Side-chain requirements for an antibody Fv against a Brevefilum fermentans cadherin domain protein

A glutamate sat at the centre of the site, a charged residue on a strand whose neighbours included valine, isoleucine and tyrosine. It belonged to a cadherin domain-containing protein from Brevefilum fermentans, of which the sequence below may represent a single domain.

Target sequence: MIRGMGTCKGGDVPWLSENPKSGTIPPGGEVAIAVTFDSTGLGIGDYFAIIRVSSPPAPAIDVPVTLHVINEAPVAEDQAVTTPFNTPIAISLVATDPDGDVLAYSIVGGPGHGVLEYGMGELPALTYIPNPTWSGVDSFTFKANDGLIDSNIATVTITVGAKPLNKIFLPLIRR

Starting Fv: VH: EVQLVESGGNLVQPGGSLRLSCEVSGFTVSRFAMSWVRQAPGQGLEWLSIIFSQGETSYAESVKDRFTISRPDSKNTLYLQMNSLRAEDTGTYFCARLDATLSFGMDVWGQGTTVTVSS VL: DIQMTQSPSSLSASVGDRVTITCQASQDIIKNLNWYQQKPGKAPKLLIYGADKLHTGVSSKFSGSGSGTHFTLTISSLQPEDIATYYCQQFFGMLVSFGGGTKVEIK

A model of the two together, with the target as the first chain:
């Protein structure tokens, strides 16, 4: 049991802080120390430090601390759109990143009954163009990447309208 | 500056072959749909072929078995290979960029290259 | 394939006249129609896209209208610099076709 005045001192690392840094513990008393971890600017991995509690002349107590930095995968959303027969439709792919990272998008499986029009780096914006005779349900799949981890694979479903009936407008023939 | 420059137009005999080039500057050719359009002397515009940004192609029925559009990955250049040329293929050949956000309007054109098919 | 029929094939009008050019599609293309101006010896220039939208940098004297099978291009006040041939163009079902053109001249 340590009695009297003491100090606590974390390692000299930017991702670890403690409060209070010093104080007095009465005999039989206790003091809570708040330990704050800040992973801002750190890569994925394990980071180690110690918190030293010292109250000379008593021996110091070292408390080991480990910070595990992990990255959460982004989430790609399933989407559904409808377009008339033979009509291109603009689509904006949707994904979110829990960590707020900038996402890179890619097509995983192309549509079976149409063409996707987009340039390198133009994603998430693209245009779906149905094949000339197609009507019905088509789909394609995509994913997003935060620079480290891929999202789930999401499906975009496109419903292409039926071919309109050709109406023949005959003029009234006067007799 | 965005620019398209066609070349390779020449005088050829019927049944001959010719390859047209369209050099692209100011953008990457694979970012847009690209097309060839021709115009016979004193006549209107006739669409020939399109290549979409992902490589899919479509052709006018009049040229479907004779012409091939291509865009090799290592060059910022569009090509039209024309085989079995006929007198009616005589004209000025334009390359054009299509923009999906403009209803596939052709927003950038070259100045054209002239092909003459004459016996 | 979709046939595009332009009318008239040519016209003459006076400076300041309102000019209307029509384009008819052989089937319903909704608003998948674009308009071009081509001056002699030059490449075509996009004027109107999506039937009725003005392309960037094009004078507001040009306007488009229509949907389905019938489309119009209007020049509100014809000037000498508007002497050109005008074309409609459809993109529908991965195919492109142009109308036959309308040559506009000044009397």
């Amino acid at each position: 049991m340590i009695r009297g005045m003491g100090t606590c001192k974390g390692g000299d690392v930017p991702w670890l802080s403690e409060n209070p840094k010093s104080g007095t513990i009465p005999p039989g008393g206790e003091v809570a120390i708040a330990v704050t971890f800040d992973s801002t600017g750190l890569g994925i991995g394990d980071y180690f430090a110690i918190i030293r509690v010292s109250s000379p002349p008593a021996p110091a107590i070292d408390v080991p601390v480990t910070l595990h930095v992990i990255n959460e995968a982004p989430v790609a959303e399933d989407q559904a759109v409808t377009t008339p027969f033979n009509t291109p439709i603009a689509i904006s792919l949707v994904a979110t990143d829990p960590d707020g990272d900038v996402l890179a998008y890619s097509i995983v499986g192309g549509p079976g009954h149409g063409v996707l029009e987009y340039g390198m780096g133009e994603l998430p914006a693209l245009t779906y163009i149905p094949n000339p005779t197609w009507s019905g349900v088509d789909s394609f799949t995509f994913k997003a990447n935060d620079g480290l981890i891929d999202s789930n694979i999401a499906t975009v479903t496109i419903t292409v309208g039926a071919k309109p009936l050709n109406k023949i407008f005959l003029p009234l023939i006067r007799r | 500056e965005v620019q398209l420059v066609e070349s390779g137009g020449n005088l050829v005999q019927p049944g001959g072959s010719l390859r047209l080039s369209c050099e692209v500057s100011g953008f990457t050719v694979s970012r847009f749909a690209m097309s060839w359009v021709r115009q016979a002397p004193g006549q209107g515009l006739e669409w020939l072929s399109i290549i979409f940004s992902q490589g899919e192609t479509s052709y006018a029925e009049s040229v479907k078995d004779r012409f091939t559009i291509s865009r090799p990955d290592s060059k910022n250049t569009l090509y039209l290979q024309m085989n079995s040329l006929r007198a009616e293929d005589t004209g000025t050949y334009f390359c054009a960029r299509l923009d999906a956000t403009l209803s596939f309007g052709m927003d950038v054109w070259g100045q054209g290259t002239t092909v003459t098919v004459s016996s | 394939d979709i046939q595009m029929t332009q009318s008239p094939s040519s016209l003459s009008a006076s400076v300041g006249d309102r000019v209307t050019i029509t384009c008819q599609a052989s089937q319903d293309i909704i608003k998948n129609l674009n308009w071009y101006q081509q001056k002699p010896g030059k490449a075509p220039k996009l004027l109107i896209y999506g039937a009725d939208k003005l392309h960037t940098g094009v004078s507001s004297k040009f306007s488009g209208s229509g949907s389905g099978t019938h489309f119009t291009l209007t020049i509100s006040s014809l000037q000498p610099e508007d002497i050109a041939t005008y074309y409609c163009q459809q993109f529908f079902g991965m195919l492109v076709s142009f109308g036959g053109g309308t040559k506009v001249e000044i009397k």

Residues were numbered sequentially along each chain, without an antibody numbering scheme; binder residues are marked VH or VL, and all others belong to the target. All structures were computed, and every effect on binding described here is a prediction from them, not a measurement.

In the starting model, the central glutamate, Glu117, formed hydrogen bonds with VH Ala33 and VH Ser53. The VH loops also reached Tyr118 and Glu122, while the VL loops lay along the stretch from Pro84 to Pro88. Both chains met over Val115 and Ile129. Each trial made one edit to the parent sequence, meaning the best design up to that point, and was judged against it.

In the first trial, changing VL methionine 94 to isoleucine was predicted to weaken binding severely. The methionine, in CDR-L3, had rested against Val115, Ile129, Asn131 and Pro132, whereas the variant could not be placed on the target with confidence. Both side chains are hydrophobic, so the difference probably lay in shape: methionine is long and flexible, while isoleucine branches close to the backbone.

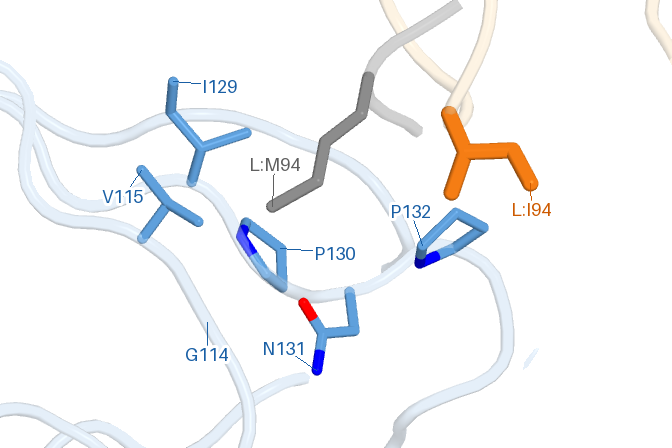
VL methionine 94 to isoleucine, laid onto the earlier design's pose near Val115, Ile129, Asn131 and Pro132, with the old side chain gray, the new one orange and target residues blue. Only one of the repeated predictions is pictured each time, with dashes for its possible hydrogen bonds; the text goes by what most predictions agree on, which may be fewer bonds.

Predicted affinity also decreased sharply with VL phenylalanine 91 to tyrosine. This CDR-L3 ring had packed against Pro88 and Ile129, and the variant gave no reliable model of the complex. Tyrosine adds only a hydroxyl, which may have found neither room nor a hydrogen-bonding partner on that nonpolar surface.

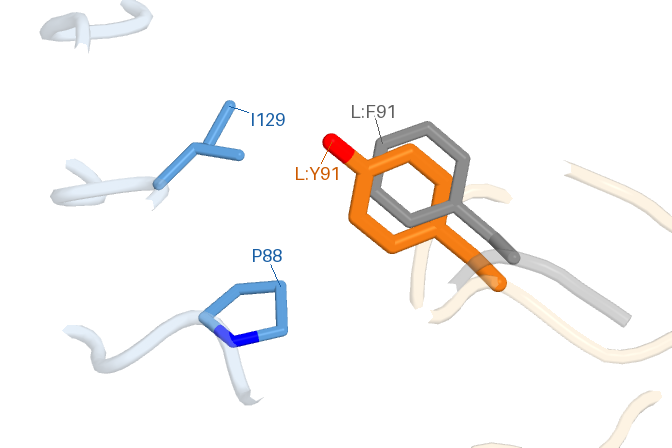
VL phenylalanine 91 to tyrosine, with Pro88 and Ile129.

At the next position along the loop, VL phenylalanine 92 to isoleucine underperformed in silico by a wide margin. The phenylalanine had lain against Phe85 and Asn86. With the variant's binding mode uncertain, contacts could not show whether the fault lay in removing the ring or in introducing a branched side chain.

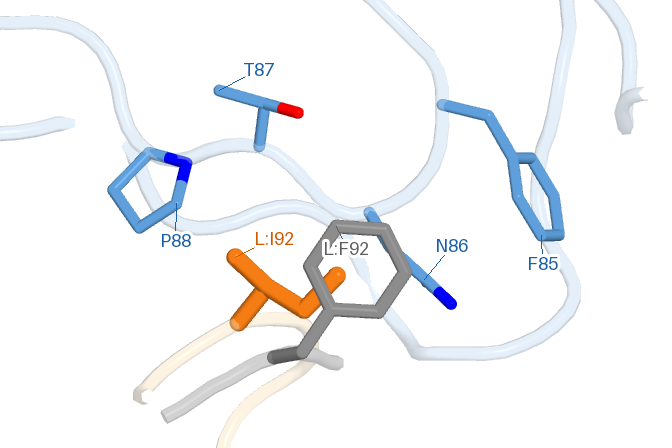
VL phenylalanine 92 to isoleucine, with Phe85, Asn86, Thr87 and Pro88.

The fourth trial, VH phenylalanine 32 to arginine, was predicted to boost binding. In CDR-H1 the phenylalanine had only grazed Glu117, but the arginine formed a salt bridge with Glu122, already the partner of VH Arg31 in the starting model. A long, positively charged side chain appeared to suit this acidic region, and the edit entered the parent sequence.

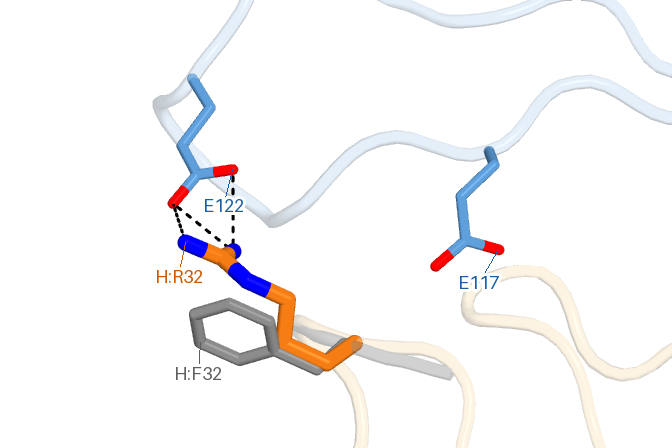
VH phenylalanine 32 to arginine, with Glu117 and Glu122.

Changing VL glycine 93 to leucine was predicted to diminish binding greatly. The glycine had made a backbone-to-backbone hydrogen bond with Asn86, and no trustworthy pose emerged for the leucine variant. Such a bond brings two main chains close together, so a side chain may have crowded the approach or restricted the shape of CDR-L3.

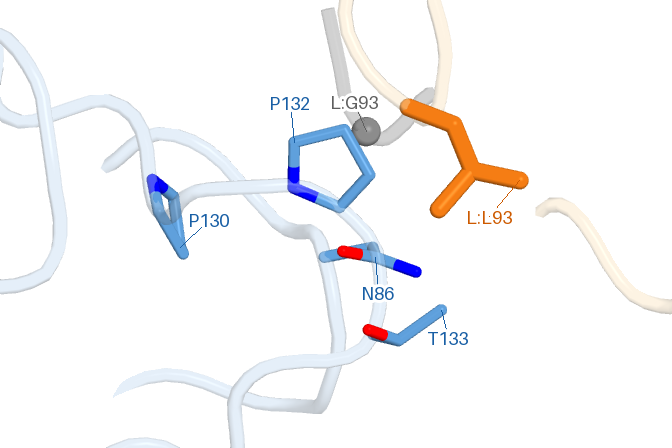
VL glycine 93 to leucine, with Asn86, Pro130, Pro132 and Thr133.

VH arginine 32 to tyrosine decreased predicted affinity. The salt bridge to Glu122 disappeared, and the tyrosine merely brushed Glu117, as the original phenylalanine had. Elsewhere, VH Gln54 lost a hydrogen bond to Tyr118, while VL Asp28 gained contact with Pro164 and VL Asn32 a hydrogen bond to Thr87. Both aromatic residues had now fared worse than arginine, suggesting that its charge and reach mattered here. Arginine was retained.

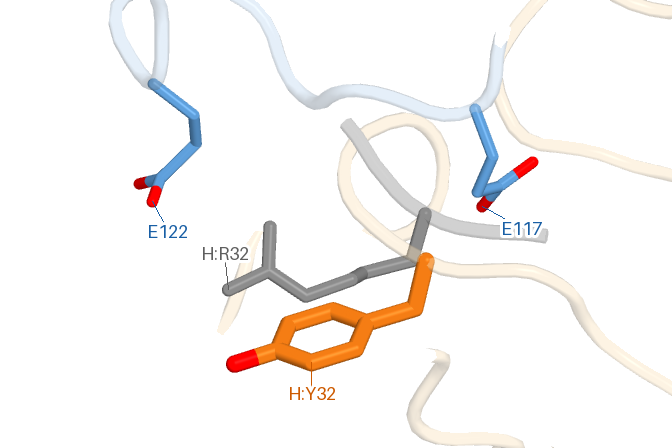
VH arginine 32 to tyrosine, with Glu117 and Glu122.

In the seventh trial, VH glutamate 56 to glutamine outperformed the parent sequence in silico. This CDR-H2 residue lay against Val115 both before and after, so the contacts did not explain the gain. An amide of nearly the same shape may have been easier to accommodate than a negative charge beside a hydrophobic residue on an acidic target. The glutamine was carried forward.

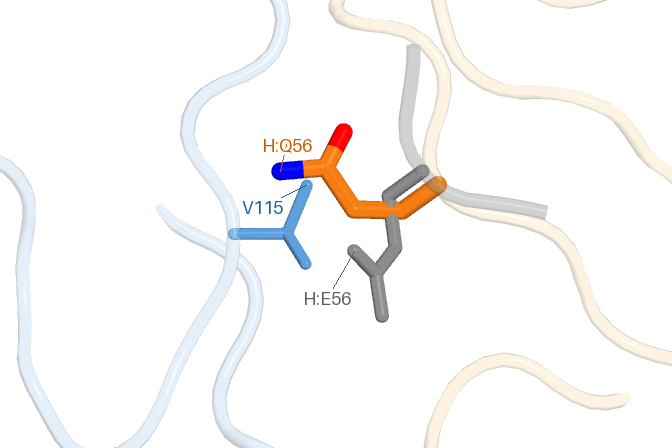
VH glutamate 56 to glutamine, with Val115.

A large decrease in predicted affinity followed VH phenylalanine 52 to valine. In the parent sequence this CDR-H2 ring packed against Ile129. Valine made only glancing contact with Val115 and Glu117, and VL Met94 lost its contact with Asn131. The shorter side chain probably left the hydrophobic surface between the two binder chains poorly covered.

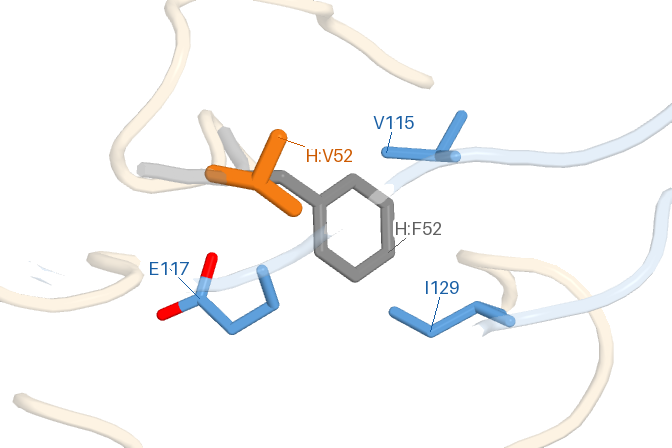
VH phenylalanine 52 to valine, with Val115, Glu117 and Ile129.

In CDR-H3, VH alanine 100 to valine was predicted to weaken binding substantially. The alanine had sat against Thr127, but valine pressed on Glu117 instead. VH Phe104 lost its own contact with Glu117, and VH Arg31 lost a hydrogen bond that it made to the Met120 backbone in the parent sequence. The added nonpolar bulk may have crowded the central glutamate.

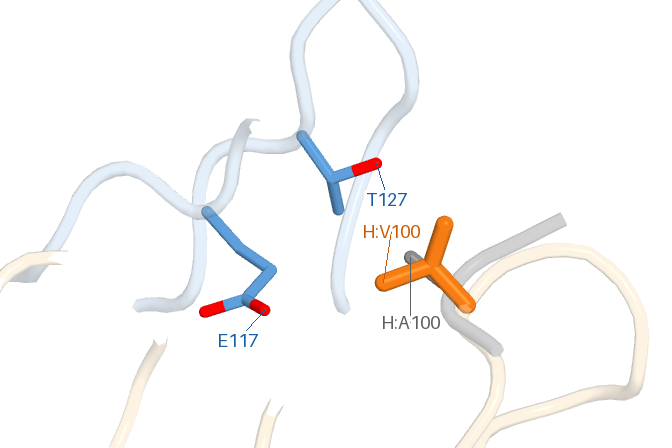
VH alanine 100 to valine, with Glu117 and Thr127.

VH alanine 100 to serine left predicted affinity essentially unchanged. Serine stayed against Thr127 and added a hydrogen bond to it, while the bond from VH Arg31 to Met120 was again lost. A small polar residue therefore seemed to fit, but without a net advantage, and the parent sequence kept alanine.

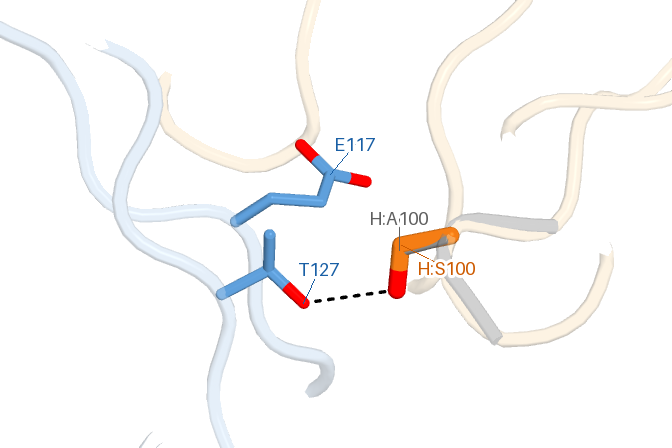
VH alanine 100 to serine, with Glu117 and Thr127.

The eleventh trial, VH alanine 100 to leucine, underperformed heavily in silico. Like valine, leucine exchanged Thr127 for Glu117, and VH Arg31 lost both its contact with Gly119 and its bond to Met120. Since the serine variant had given up that bond at no net cost, the likelier explanation was size: the two small residues stayed on Thr127, and the two larger ones intruded on the glutamate.

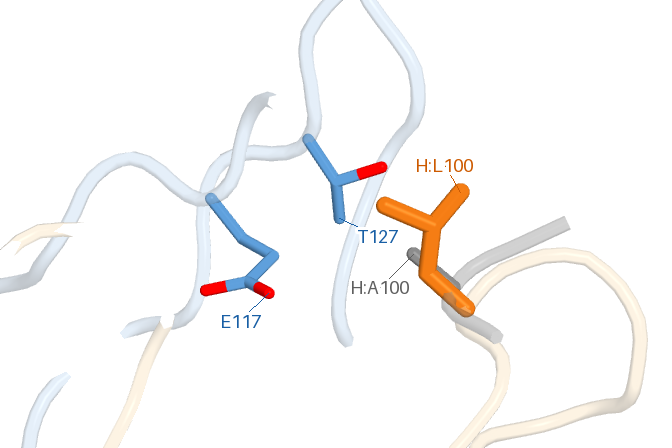
VH alanine 100 to leucine, with Glu117 and Thr127.

VL aspartate 28 to tyrosine was predicted to diminish binding. The aspartate, in CDR-L1, had made no consistent contact with the target, whereas tyrosine reached Pro164, outside the main site. The bond between VH Arg31 and Met120 was absent here too. These changes offered no clear cause, but an additional peripheral contact had not been enough to improve the design.

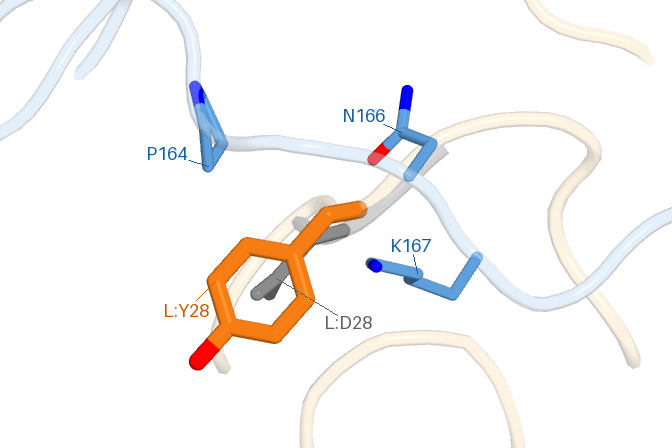
VL aspartate 28 to tyrosine, with Pro164, Asn166 and Lys167.

With VH phenylalanine 104 to asparagine, predicted affinity decreased steeply. This CDR-H3 ring had spanned Pro88, Glu117, Thr127 and Ile129, linking a target loop to the neighbouring strands. Asparagine scarcely reached Pro88 and Ile129. A small polar amide was presumably unable to replace the broad nonpolar face of the ring.

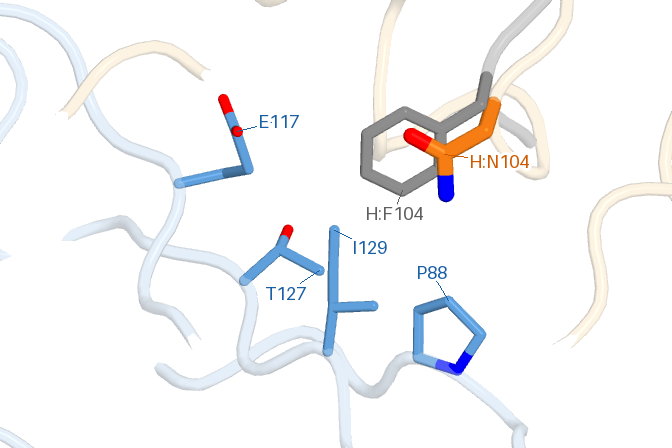
VH phenylalanine 104 to asparagine, with Pro88, Glu117, Thr127 and Ile129.

Replacing VH glutamine 54 with phenylalanine was predicted to weaken binding considerably. The glutamine, in CDR-H2, had lain against Tyr118 and hydrogen-bonded to both its backbone and its side chain; the phenylalanine turned to Val115 instead. VH Ser53 gained packing against Glu117 and VL Ile30 against Pro164, but VH Gln56 left Val115, VL Phe91 left Ile129, and VL Gly93 lost its bond to Asn86. Losing the polar attachment to Tyr118 may thus have shifted the whole Fv.

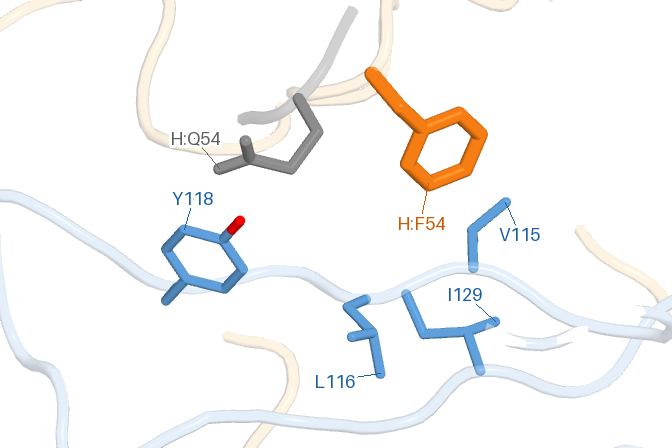
VH glutamine 54 to phenylalanine, with Val115, Leu116, Tyr118 and Ile129.

VL glycine 93 to glutamine underperformed markedly in silico. The new side chain packed against Asn86 and Pro132, but the backbone hydrogen bond to Asn86 was gone. A polar and a nonpolar replacement had now both done poorly, which suggested that the position depended on the compactness or backbone freedom of glycine.

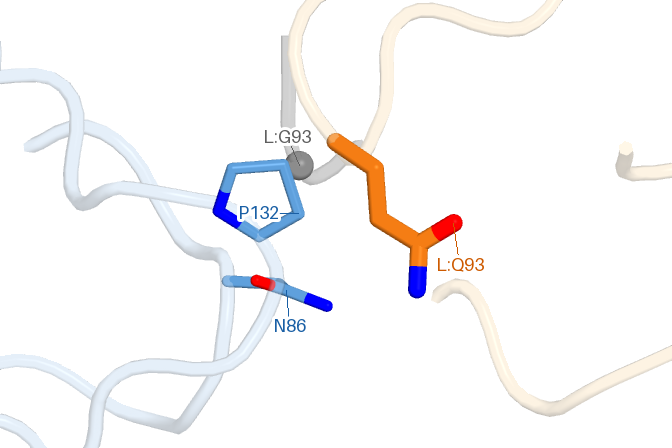
VL glycine 93 to glutamine, with Asn86 and Pro132.

VH glutamine 54 to isoleucine likewise brought a large decrease in predicted affinity. The variant had no dependable pose, so its contacts could not be assessed. Like phenylalanine, however, isoleucine lacks a side-chain donor or acceptor, and the result was consistent with a need for hydrogen bonding to Tyr118.

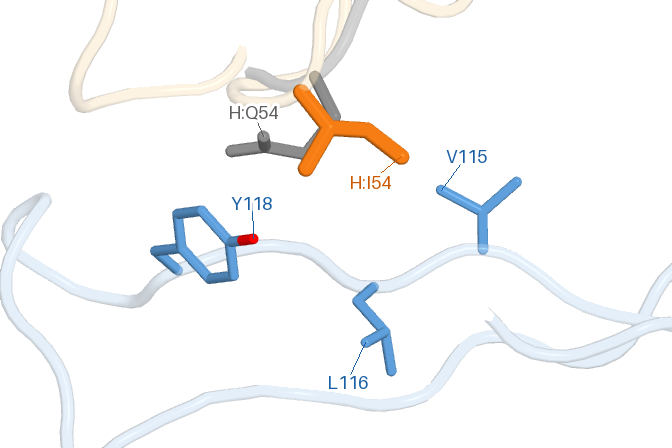
VH glutamine 54 to isoleucine, with Val115, Leu116 and Tyr118.

In the seventeenth trial, VL phenylalanine 92 to glycine was predicted to strengthen binding. Packing against Phe85 and Asn86 dwindled to a faint touch on Asn86, VH Ala100 lost contact with Thr127, and VL Met94 lost contact with Ile129, so the contacts did not account for the improvement. Glycine may have let CDR-L3 settle with less strain. On that reading the ring was dispensable, and isoleucine had fared badly because its branching constrained the loop. The edit was kept.

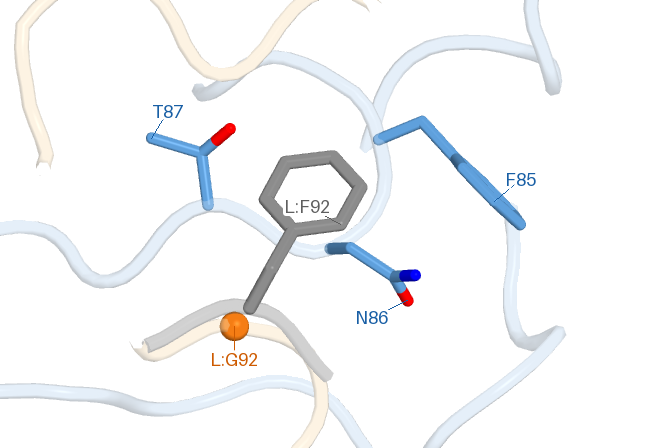
VL phenylalanine 92 to glycine, with Phe85, Asn86 and Thr87.

That variant was the best design overall. It combined VH phenylalanine 32 to arginine, VH glutamate 56 to glutamine and VL phenylalanine 92 to glycine. Its interface was modelled with confidence, and it far outperformed the starting Fv in silico.

Final Fv: VH: EVQLVESGGNLVQPGGSLRLSCEVSGFTVSRRAMSWVRQAPGQGLEWLSIIFSQGQTSYAESVKDRFTISRPDSKNTLYLQMNSLRAEDTGTYFCARLDATLSFGMDVWGQGTTVTVSS VL: DIQMTQSPSSLSASVGDRVTITCQASQDIIKNLNWYQQKPGKAPKLLIYGADKLHTGVSSKFSGSGSGTHFTLTISSLQPEDIATYYCQQFGGMLVSFGGGTKVEIK

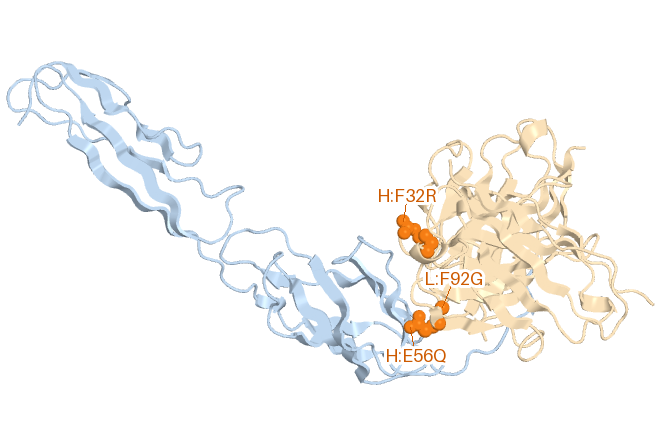
The whole final complex, with the target pale blue, the binder pale orange and the side chains that differ from the start as orange spheres.

Taken together, the predictions favored a hydrophobic centre bordered by specific polar contacts. Phenylalanines at VH 52, VH 104 and VL 91 covered Ile129 and the adjacent Val115 or Pro88, while a flexible methionine at VL 94 reached Val115, Asn131 and Pro132. On the polar side, they favored glutamine at VH 54 for hydrogen bonding to Tyr118, arginine at VH 32 to join VH Arg31 at Glu122, and neutral glutamine over glutamate at VH 56. Glu117 remained hydrogen-bonded to VH Ala33 and VH Ser53, although neither those residues nor VH Arg31 was varied.

Elsewhere the predictions favored small residues: alanine or serine at VH 100, and glycine at VL 92 and VL 93, the latter preserving the backbone bond to Asn86. They argued against smaller replacements for the central rings, a hydroxyl on the VL 91 ring, isoleucine at VL 92 or VL 94, hydrophobic residues at VH 54, added bulk at VH 100 or VL 93, and a peripheral tyrosine at VL 28.